The target was a cytochrome P460 domain-containing protein from Alphaproteobacteria.

Target sequence: MEELQKAYGKSGSDIAASYQSWRLYSKVPYVSFTHGERYVTNYANAAAKAYGAYESSGVMPEGATLAKDSFSVTAAGQVSIGPLFIMEKMGAGFAAETNDWRYSMIMPNGAVFGVTGGKGSDNVQFCADCHMATDTDSMFFLPEEYRVK

Starting minibinder sequence: GKKNERLYLFGFRKKNGKPSLDYSKGVNKMTKEDVLEFADYVIKNYGKETRAYKDALKIKKKVIEKSKLTPFDIQFIFFKMIDIYEEYFR

A model of the two together, with the target as the first chain:
């Protein structure tokens, strides 16, 4: 797990440096059907504490941040680091087409792939295209069997 | 004409005859042809047991069998292409 934080830390992102200290909402790393069918772990900062109500979370307040890191295991049994996926709730009016969420993604080499409303915004629009399909403030939730209660 | 020009997500290109991704480039949406070309390259160049080969087959199947890709299909294809590129081409 230190490998993931070290890799993402090459970006200089404060989120990359701190997200592993946030509250963990997955009991174990689990294989997601999305985000590359890699192992993922779900974190959310203090402002996003309502995430623990899962489908009953309502609309997240400004500053609420969700982070999902990822990895796979190679045939040789080694960890292959995947992207860090970030959703950050911005102030009202930031972007109606994303429910005011700022999406970003940090690649394993530390590159910032894109940021909603910033550099590479088009690169991350597909995140919102999928997440806007929910009626739960653009949030999908991990399978119940993996949820921290 | 209207043959699809290559569309590149963050600068996907050929370099020395093989795929190359450049995260610093602006993006165009990838076409089905771009995705198939990438998948075919992987299928030709990697063994049947590799994760890259198996994932390339899944990508190809989705592109060939569906008339319209859903946002779920797009994220599946995209994240698999990134994983293959990061593990095998860089």
């Amino acid at each position: 797990m230190e490998e993931l934080q070290k890799a993402y830390g090459k970006s200089g992102s404060d989120i990359a440096a701190s997200y592993q200290s946030w509250r963990l909402y997955s009991k174990v790393p689990y294989v997601s059907f999305t985000h590359g069918e890699r192992y993922v772990t779900n974190y959310a900062n203090a402002a996003a504490k309502a995430y623990g109500a899962y489908e009953s979370s309502g609309v997240m307040p400004e500053g609420a941040t969700l982070a999902k890191d990822s990895f796979s295991v190679t045939a040789a049994g080694q960890v292959s680091i995947g992207p860090l996926f970030i959703m950050e709730k911005m102030g009202a009016g930031f972007a109606a087409e994303t429910n005011d969420w700022r999406y970003s993604m940090i690649m394993p080499n530390g590159a910032v792939f894109g940021v909603t409303g910033g550099k590479g915004s088009d690169n991350v629009q597909f995140c919102a295209d999928c997440h806007m399909a929910t009626d739960t403030d653009s949030m999908f939730f991990l399978p119940e069997e993996y949820r921290v209660k | 004409g209207k043959k699809n020009e290559r569309l590149y997500l963050f600068g996907f290109r050929k370099k020395n005859g093989k795929p190359s991704l450049d995260y610093s480039k602006g993006v165009n949406k990838m076409t089905k042809e771009d995705v198939l070309e990438f998948a075919d390259y992987v299928i030709k160049n990697y063994g049947k047991e590799t994760r890259a080969y198996k994932d390339a087959l899944k990508i190809k199947k989705k592109v060939i069998e569906k008339s319209k890709l859903t946002p779920f299909d797009i994220q599946f294809i995209f994240f698999k292409m990134i994983d293959i590129y990061e593990e095998y081409f860089r």

Every structure here came from a model, and every effect on binding was predicted rather than measured.

## Candidate 1

We begin with I82L, which was expected to improve binding. On the binder's third helix, isoleucine had rested against target M107; leucine kept that contact and also reached target P83. The two are equal in size, so moving the branch outward probably gave a better fit. This became the baseline, the design to beat.

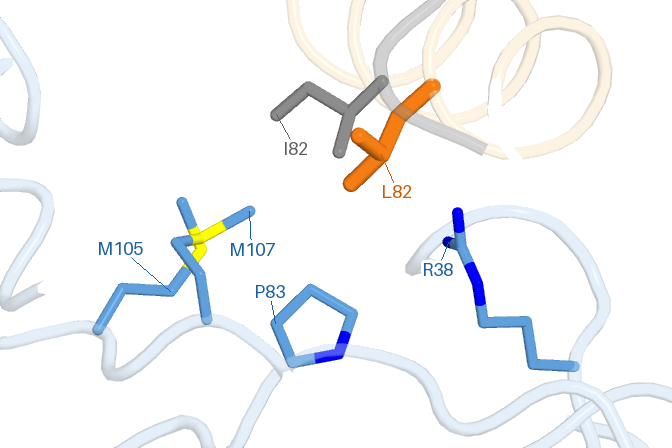
I82L, with the old side chain in gray, the new in orange, and target R38, P83, M105 and M107 in blue. Throughout, dashed lines are the polar contacts of just the one model drawn; the discussion ignores those that don't recur across predictions.

## Candidate 2

Y23W with F79Q was a predicted setback. The binder's loop residue Y23 had lain against target M107, N109 and F113, while F79, on the third helix, nestled among target H35, F85, M105 and F126. The candidate could not be placed reliably on the target. Polar glutamine seemed ill suited to that greasy patch, but either substitution could have been responsible.

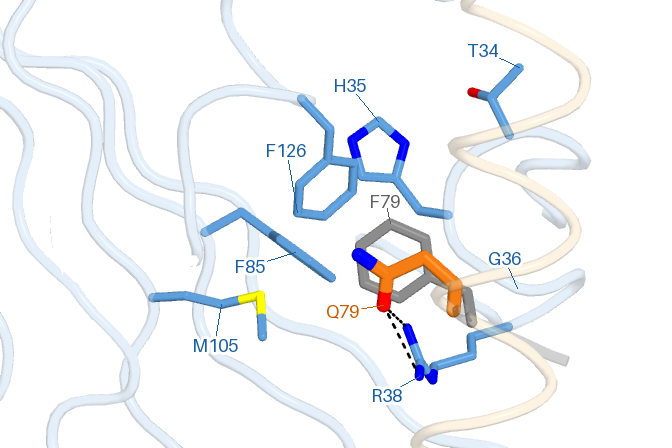
F79Q beside target H35, R38, F85, M105 and F126.

## Candidate 3

L82Q with D83F was predicted to be detrimental to binding, relative to the baseline. It removed the leucine touching target P83 and M107, and the neighboring aspartate that hydrogen-bonded to target S72. No dependable bound arrangement emerged to show what the replacements did, and the baseline stood.

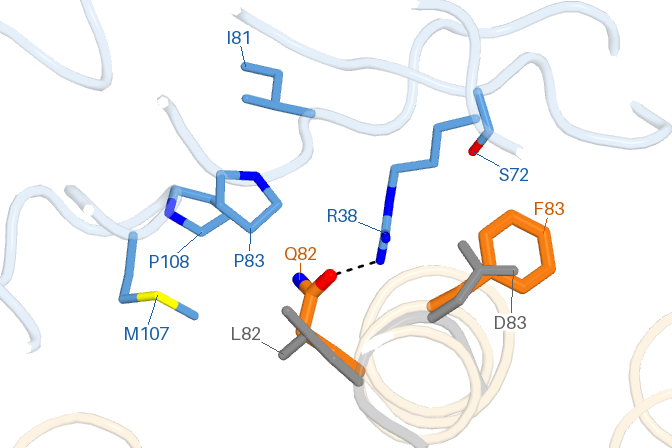
L82Q and D83F near target R38, S72, P83 and M107.

## Candidate 4

D83A with F89I was expected to improve binding greatly. Alanine gave up the hydrogen bond to target S72 and only grazed target R38, while binder E87, a helical turn along, took over bonding to S72. Position 89 had no lasting target contact before or after.

Perhaps alanine spared the cost of stripping water from a charged group, although some contacts elsewhere disappeared and neither substitution was tested alone. Both entered the baseline.

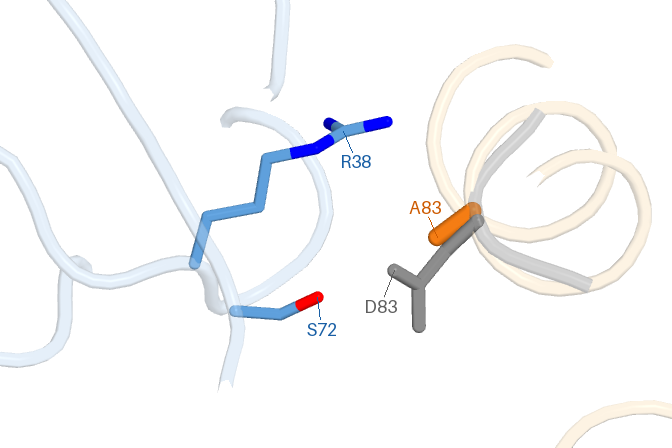
D83A beside target R38 and S72.

## Candidate 5

F10I with K80R was a likely setback in the predictions. Position 10, on the binder's first strand, touched target F113 either way. On the third helix, lysine had formed a salt bridge with target E37; arginine instead hydrogen-bonded to the backbone of target G36. Keeping the charge had not kept the pairing, and although binder R51 picked up E37, the candidate was dropped.

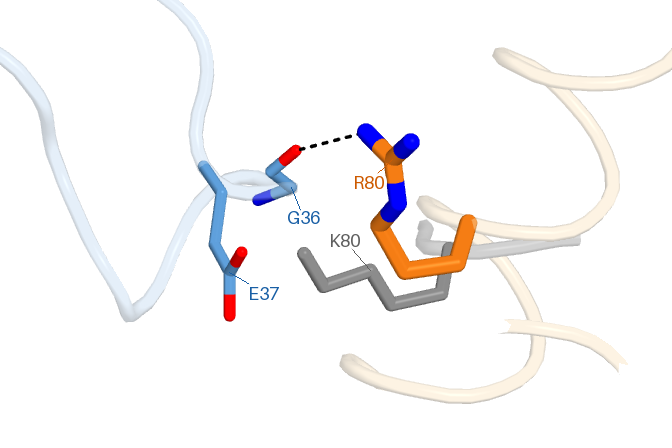
K80R beside target G36 and E37.

## Candidate 6

Against the baseline, E87M was predicted to be highly detrimental to binding. Methionine still lay against target S72 but lost glutamate's hydrogen bond, and binder Q75 lost its bond to the backbone of target H35. New packing elsewhere apparently could not compensate, suggesting that this spot late in the third helix preferred a polar side chain.

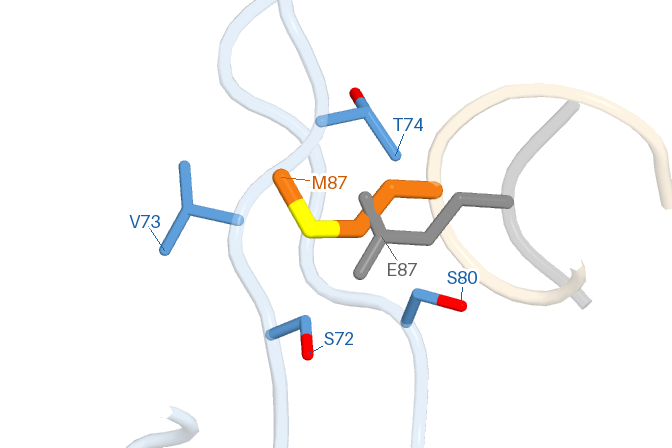
E87M near target S72, V73, T74 and S80.

## Candidate 7

Y23S with F79T was expected to weaken binding severely. Small hydroxyl-bearing residues replaced the ring beside target M107, N109 and A111 and the ring among target H35, F85, M105 and F126. The binder's placement became uncertain, plausibly because so much packing surface had gone, though the two effects could not be separated.

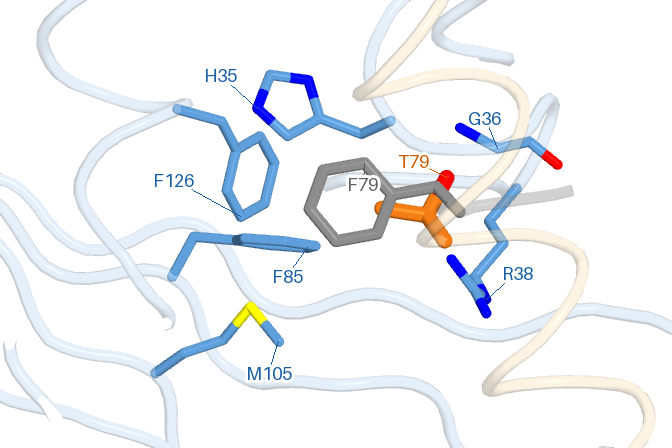
F79T among target H35, F85, M105 and F126.

## Candidate 8

F10L with F79N came out as a major predicted setback. Leucine preserved the contact with target F113. Asparagine touched target H35 and G36 and hydrogen-bonded to R38, but no longer reached F85, M105 or F126. The likeliest reading was that a new polar bond could not repay the lost hydrophobic packing, though F10L may have contributed.

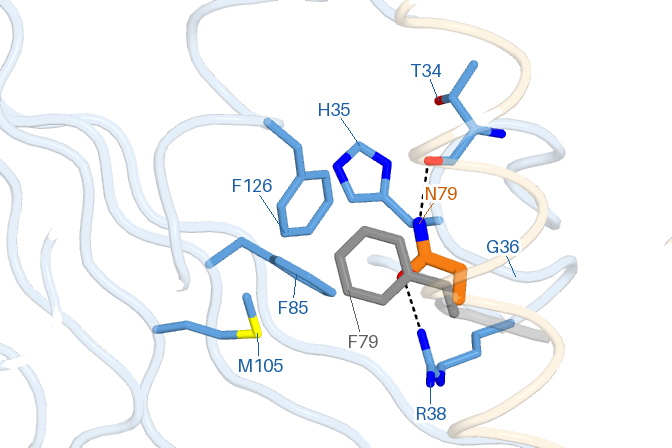
F79N with target H35, G36, R38, F85, M105 and F126.

## Candidate 9

F79S was predicted to be strongly detrimental to binding compared with the baseline. Without the ring against target H35, F85, M105 and F126, no convincing complex emerged. This time the substitution stood alone, so the loss belonged to position 79. Serine was presumably too small and polar to fill that space.

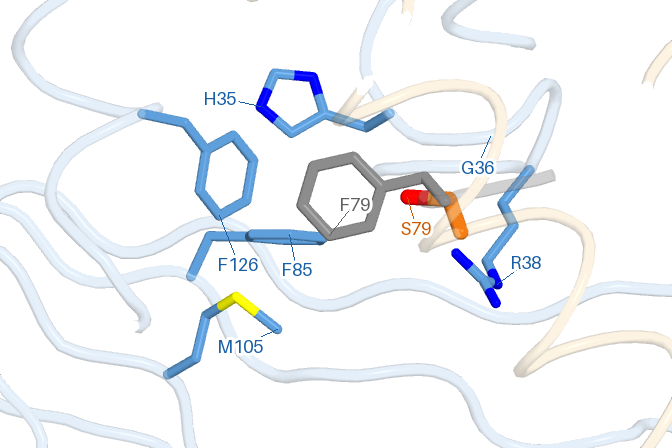
F79S among target H35, F85, M105 and F126.

## Candidate 10

K80N was expected to weaken binding. Lysine had lain along target G36 and E37 and paired with E37's negative charge; the shorter, neutral asparagine scarcely reached either. Binder R51 again formed a bridge to E37, and binder Q75 again lost its bond to target H35. Lysine's reach and charge both seemed useful, and it stayed.

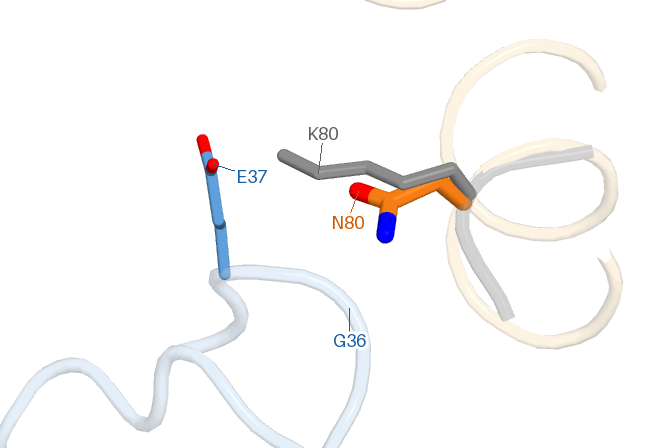
K80N beside target G36 and E37.

## Candidate 11

K29L with A83D was, by prediction, a large setback. Position 29, on the binder's fourth strand, merely went from brushing target D122 to brushing N123. The restored aspartate formed a salt bridge with target R38, but binder E87 lost its hydrogen bond to target S72. That fitted a preference for alanine at 83 without proving it, and showed that an added salt bridge need not mean a better design.

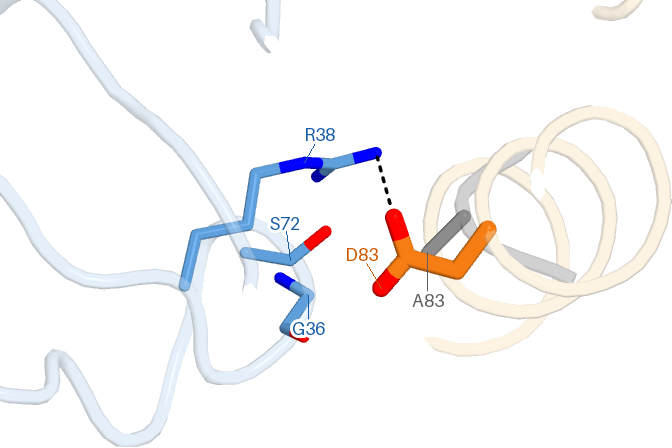
A83D near target G36, R38 and S72.

## Candidate 12

Y8F with G11P was predicted to benefit binding relative to the baseline. Position 8, on the first strand, had no persistent target contact in either form. In the following loop, proline met target F113, where glycine had made no steady contact, while binder F10 let go of it. Binder V27 and L82 also regained target N123 and P83, respectively.

Proline may have stiffened the loop usefully, but an indirect effect of Y8F remained possible. Both were carried forward.

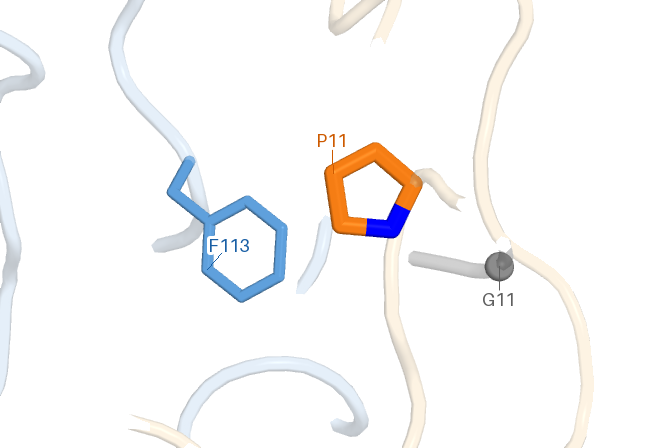
G11P beside target F113.

## Candidate 13

L9H with Y23F was expected to improve binding. On the first strand, histidine touched target D122 and N123 as leucine had, perhaps suiting those polar neighbors better. Without its hydroxyl, the ring at 23 kept target M107 and exchanged N109 and A111 for F113, a more hydrophobic setting.

Farther away, binder E86 gained a salt bridge to target R38, and binder R90 a hydrogen bond to target S80, while binder P11 lost target F113. The credit could not be divided, and both substitutions joined the baseline.

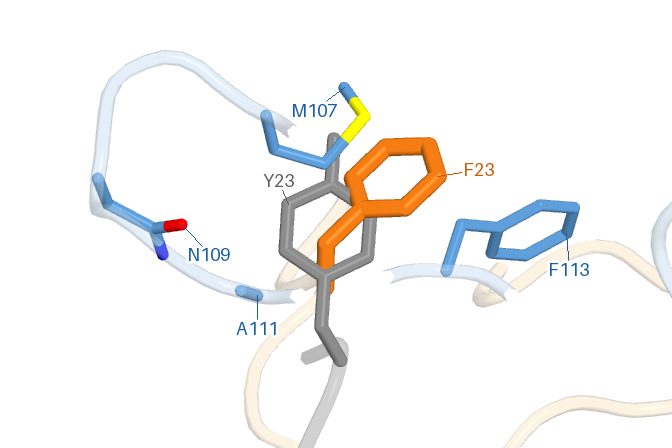
Y23F near target M107, N109, A111 and F113.

## Candidate 14

Q75D with K80S, both on the third helix, was a severe predicted setback. Aspartate retained glutamine's hydrogen bond to the backbone of target H35 but lost its packing against T34 and F126. Serine lost touch with target G36 and E37, salt bridge included. Both replacements were shorter, so lost reach may have compounded the shift toward negative charge.

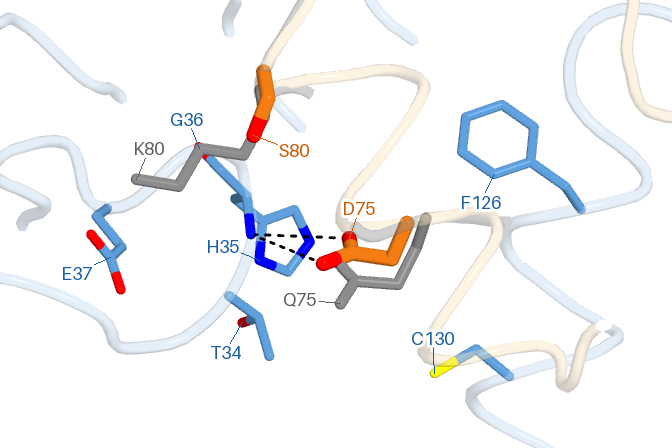
Q75D and K80S with target T34, H35, G36, E37 and F126.

## Candidate 15

F23Y with K80R was computed to be detrimental to binding against the baseline. Tyrosine kept target M107 and F113 and added A111. Arginine once more traded the salt bridge with target E37 for a bond to the G36 backbone, and binder E86 lost its bridge to target R38. The echo of candidate 5 cast suspicion on arginine, though it was never tried alone.

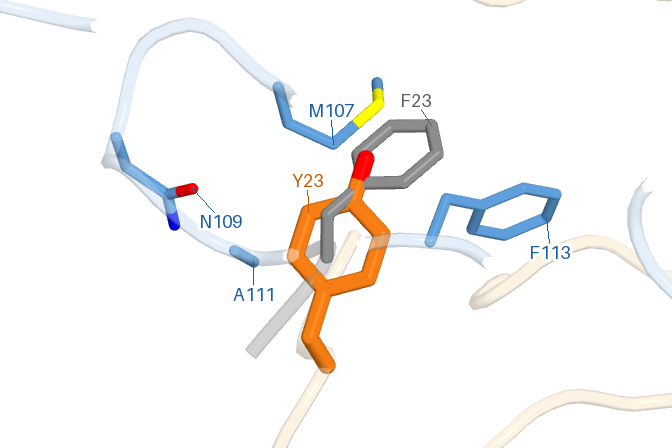
F23Y near target M107, N109, A111 and F113.

## Candidate 16

F79T with R90F was expected to weaken binding sharply. It removed both the ring seated among target H35, F85, M105 and F126 and the terminal arginine that bonded to target S80. The modelled complex was too uncertain to interpret. The result agreed with the other polar replacements at 79, although R90F's share was unknown.

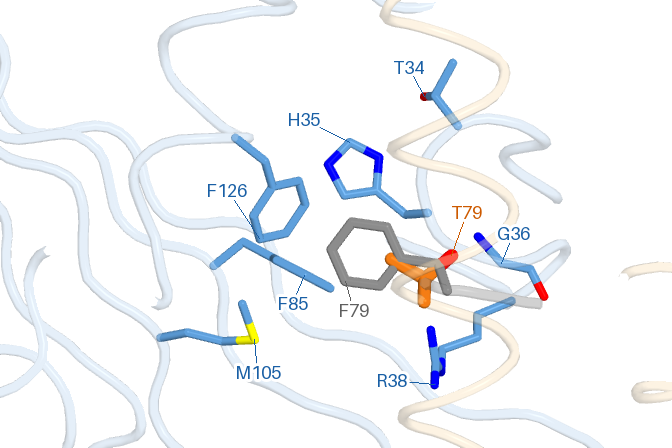
F79T with target T34, H35, F85, M105 and F126.

## Candidate 17

F78Y was predicted to be a major setback. On the third helix, both rings lay against target M105, F113 and F126, so the contacts did not explain the result. One possibility was that the added hydroxyl sat in hydrophobic surroundings with no hydrogen-bond partner. Phenylalanine stayed.

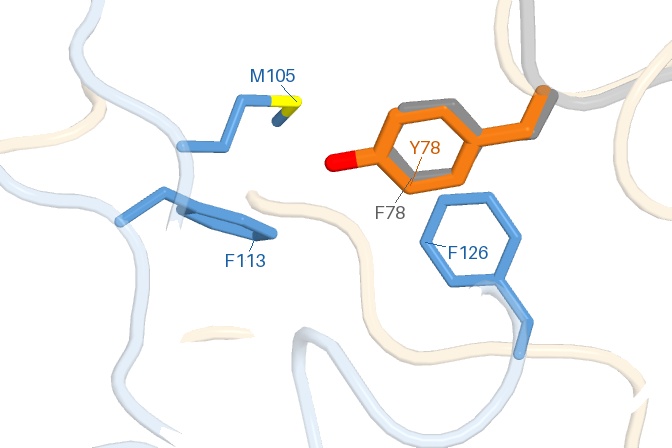
F78Y against target M105, F113 and F126.

## Candidate 18

S24G with Q75L was predicted to be very detrimental to binding relative to the baseline. In the binder's loop, glycine lost serine's faint contact with target N109 and A111. Leucine kept target F126 and reached C130, but gave up T34 and the hydrogen bond to the H35 backbone, which its side chain could not make. That loss was a plausible cause, as was a looser loop.

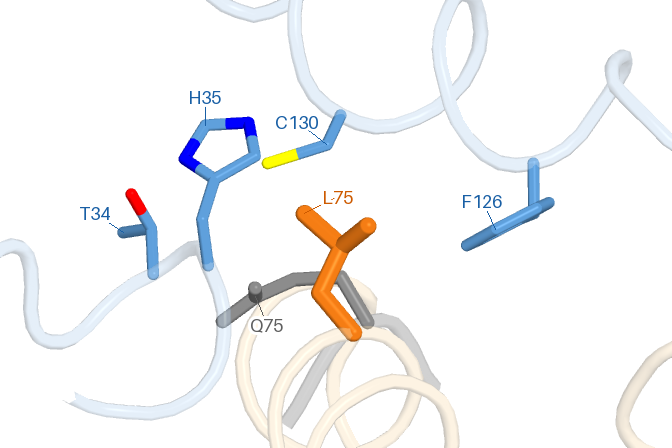
Q75L beside target T34, H35, F126 and C130.

## What the predictions favored

The best design was candidate 13, which carried Y8F, L9H, G11P, Y23F, I82L, D83A and F89I. Its interface was modelled with confidence, and it was predicted to bind far better than the starting design.

Final sequence: GKKNERLFHFPFRKKNGKPSLDFSKGVNKMTKEDVLEFADYVIKNYGKETRAYKDALKIKKKVIEKSKLTPFDIQFIFFKMLAIYEEYIR

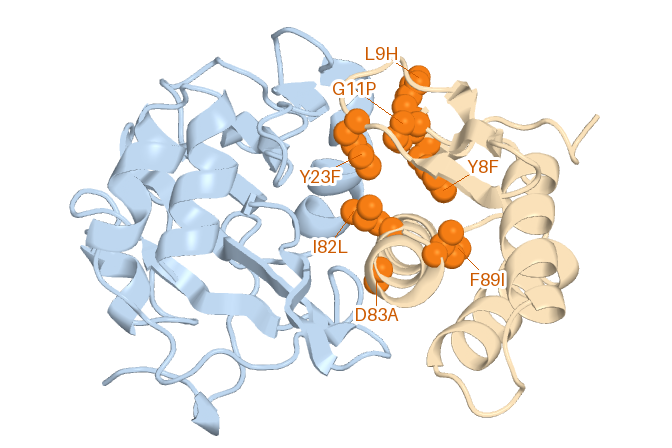
The final complex, with the target in pale blue, the binder in pale orange, and side chains that differ from the start as orange spheres.

So what did this target want? Above all, the predictions favored a helix presenting phenylalanines at binder positions 78 and 79 to the hydrophobic patch around target F85, M105, F113 and F126. Beside them, they preferred leucine at 82, against target P83. The best design also laid F23 against target M107 and F113, though that substitution, like H9 and P11, arrived with a partner.

Around this core, the predictions favored polar side chains with enough reach: glutamine at 75, to pack while bonding to the backbone of target H35; lysine at 80, to pair with target E37; and glutamate at 87, beside target S72. Small, neutral alanine at 83 accompanied the one large gain, and in the final design binder E86 and R90 engaged target R38 and S80, respectively.

The changes to avoid, on these predictions, were polar replacements at 79, a hydroxyl on the ring at 78, asparagine at 80 and methionine at 87. With less certainty, because they came in pairs, the same went for aspartate or leucine at 75, arginine or serine at 80, and a return to aspartate at 83.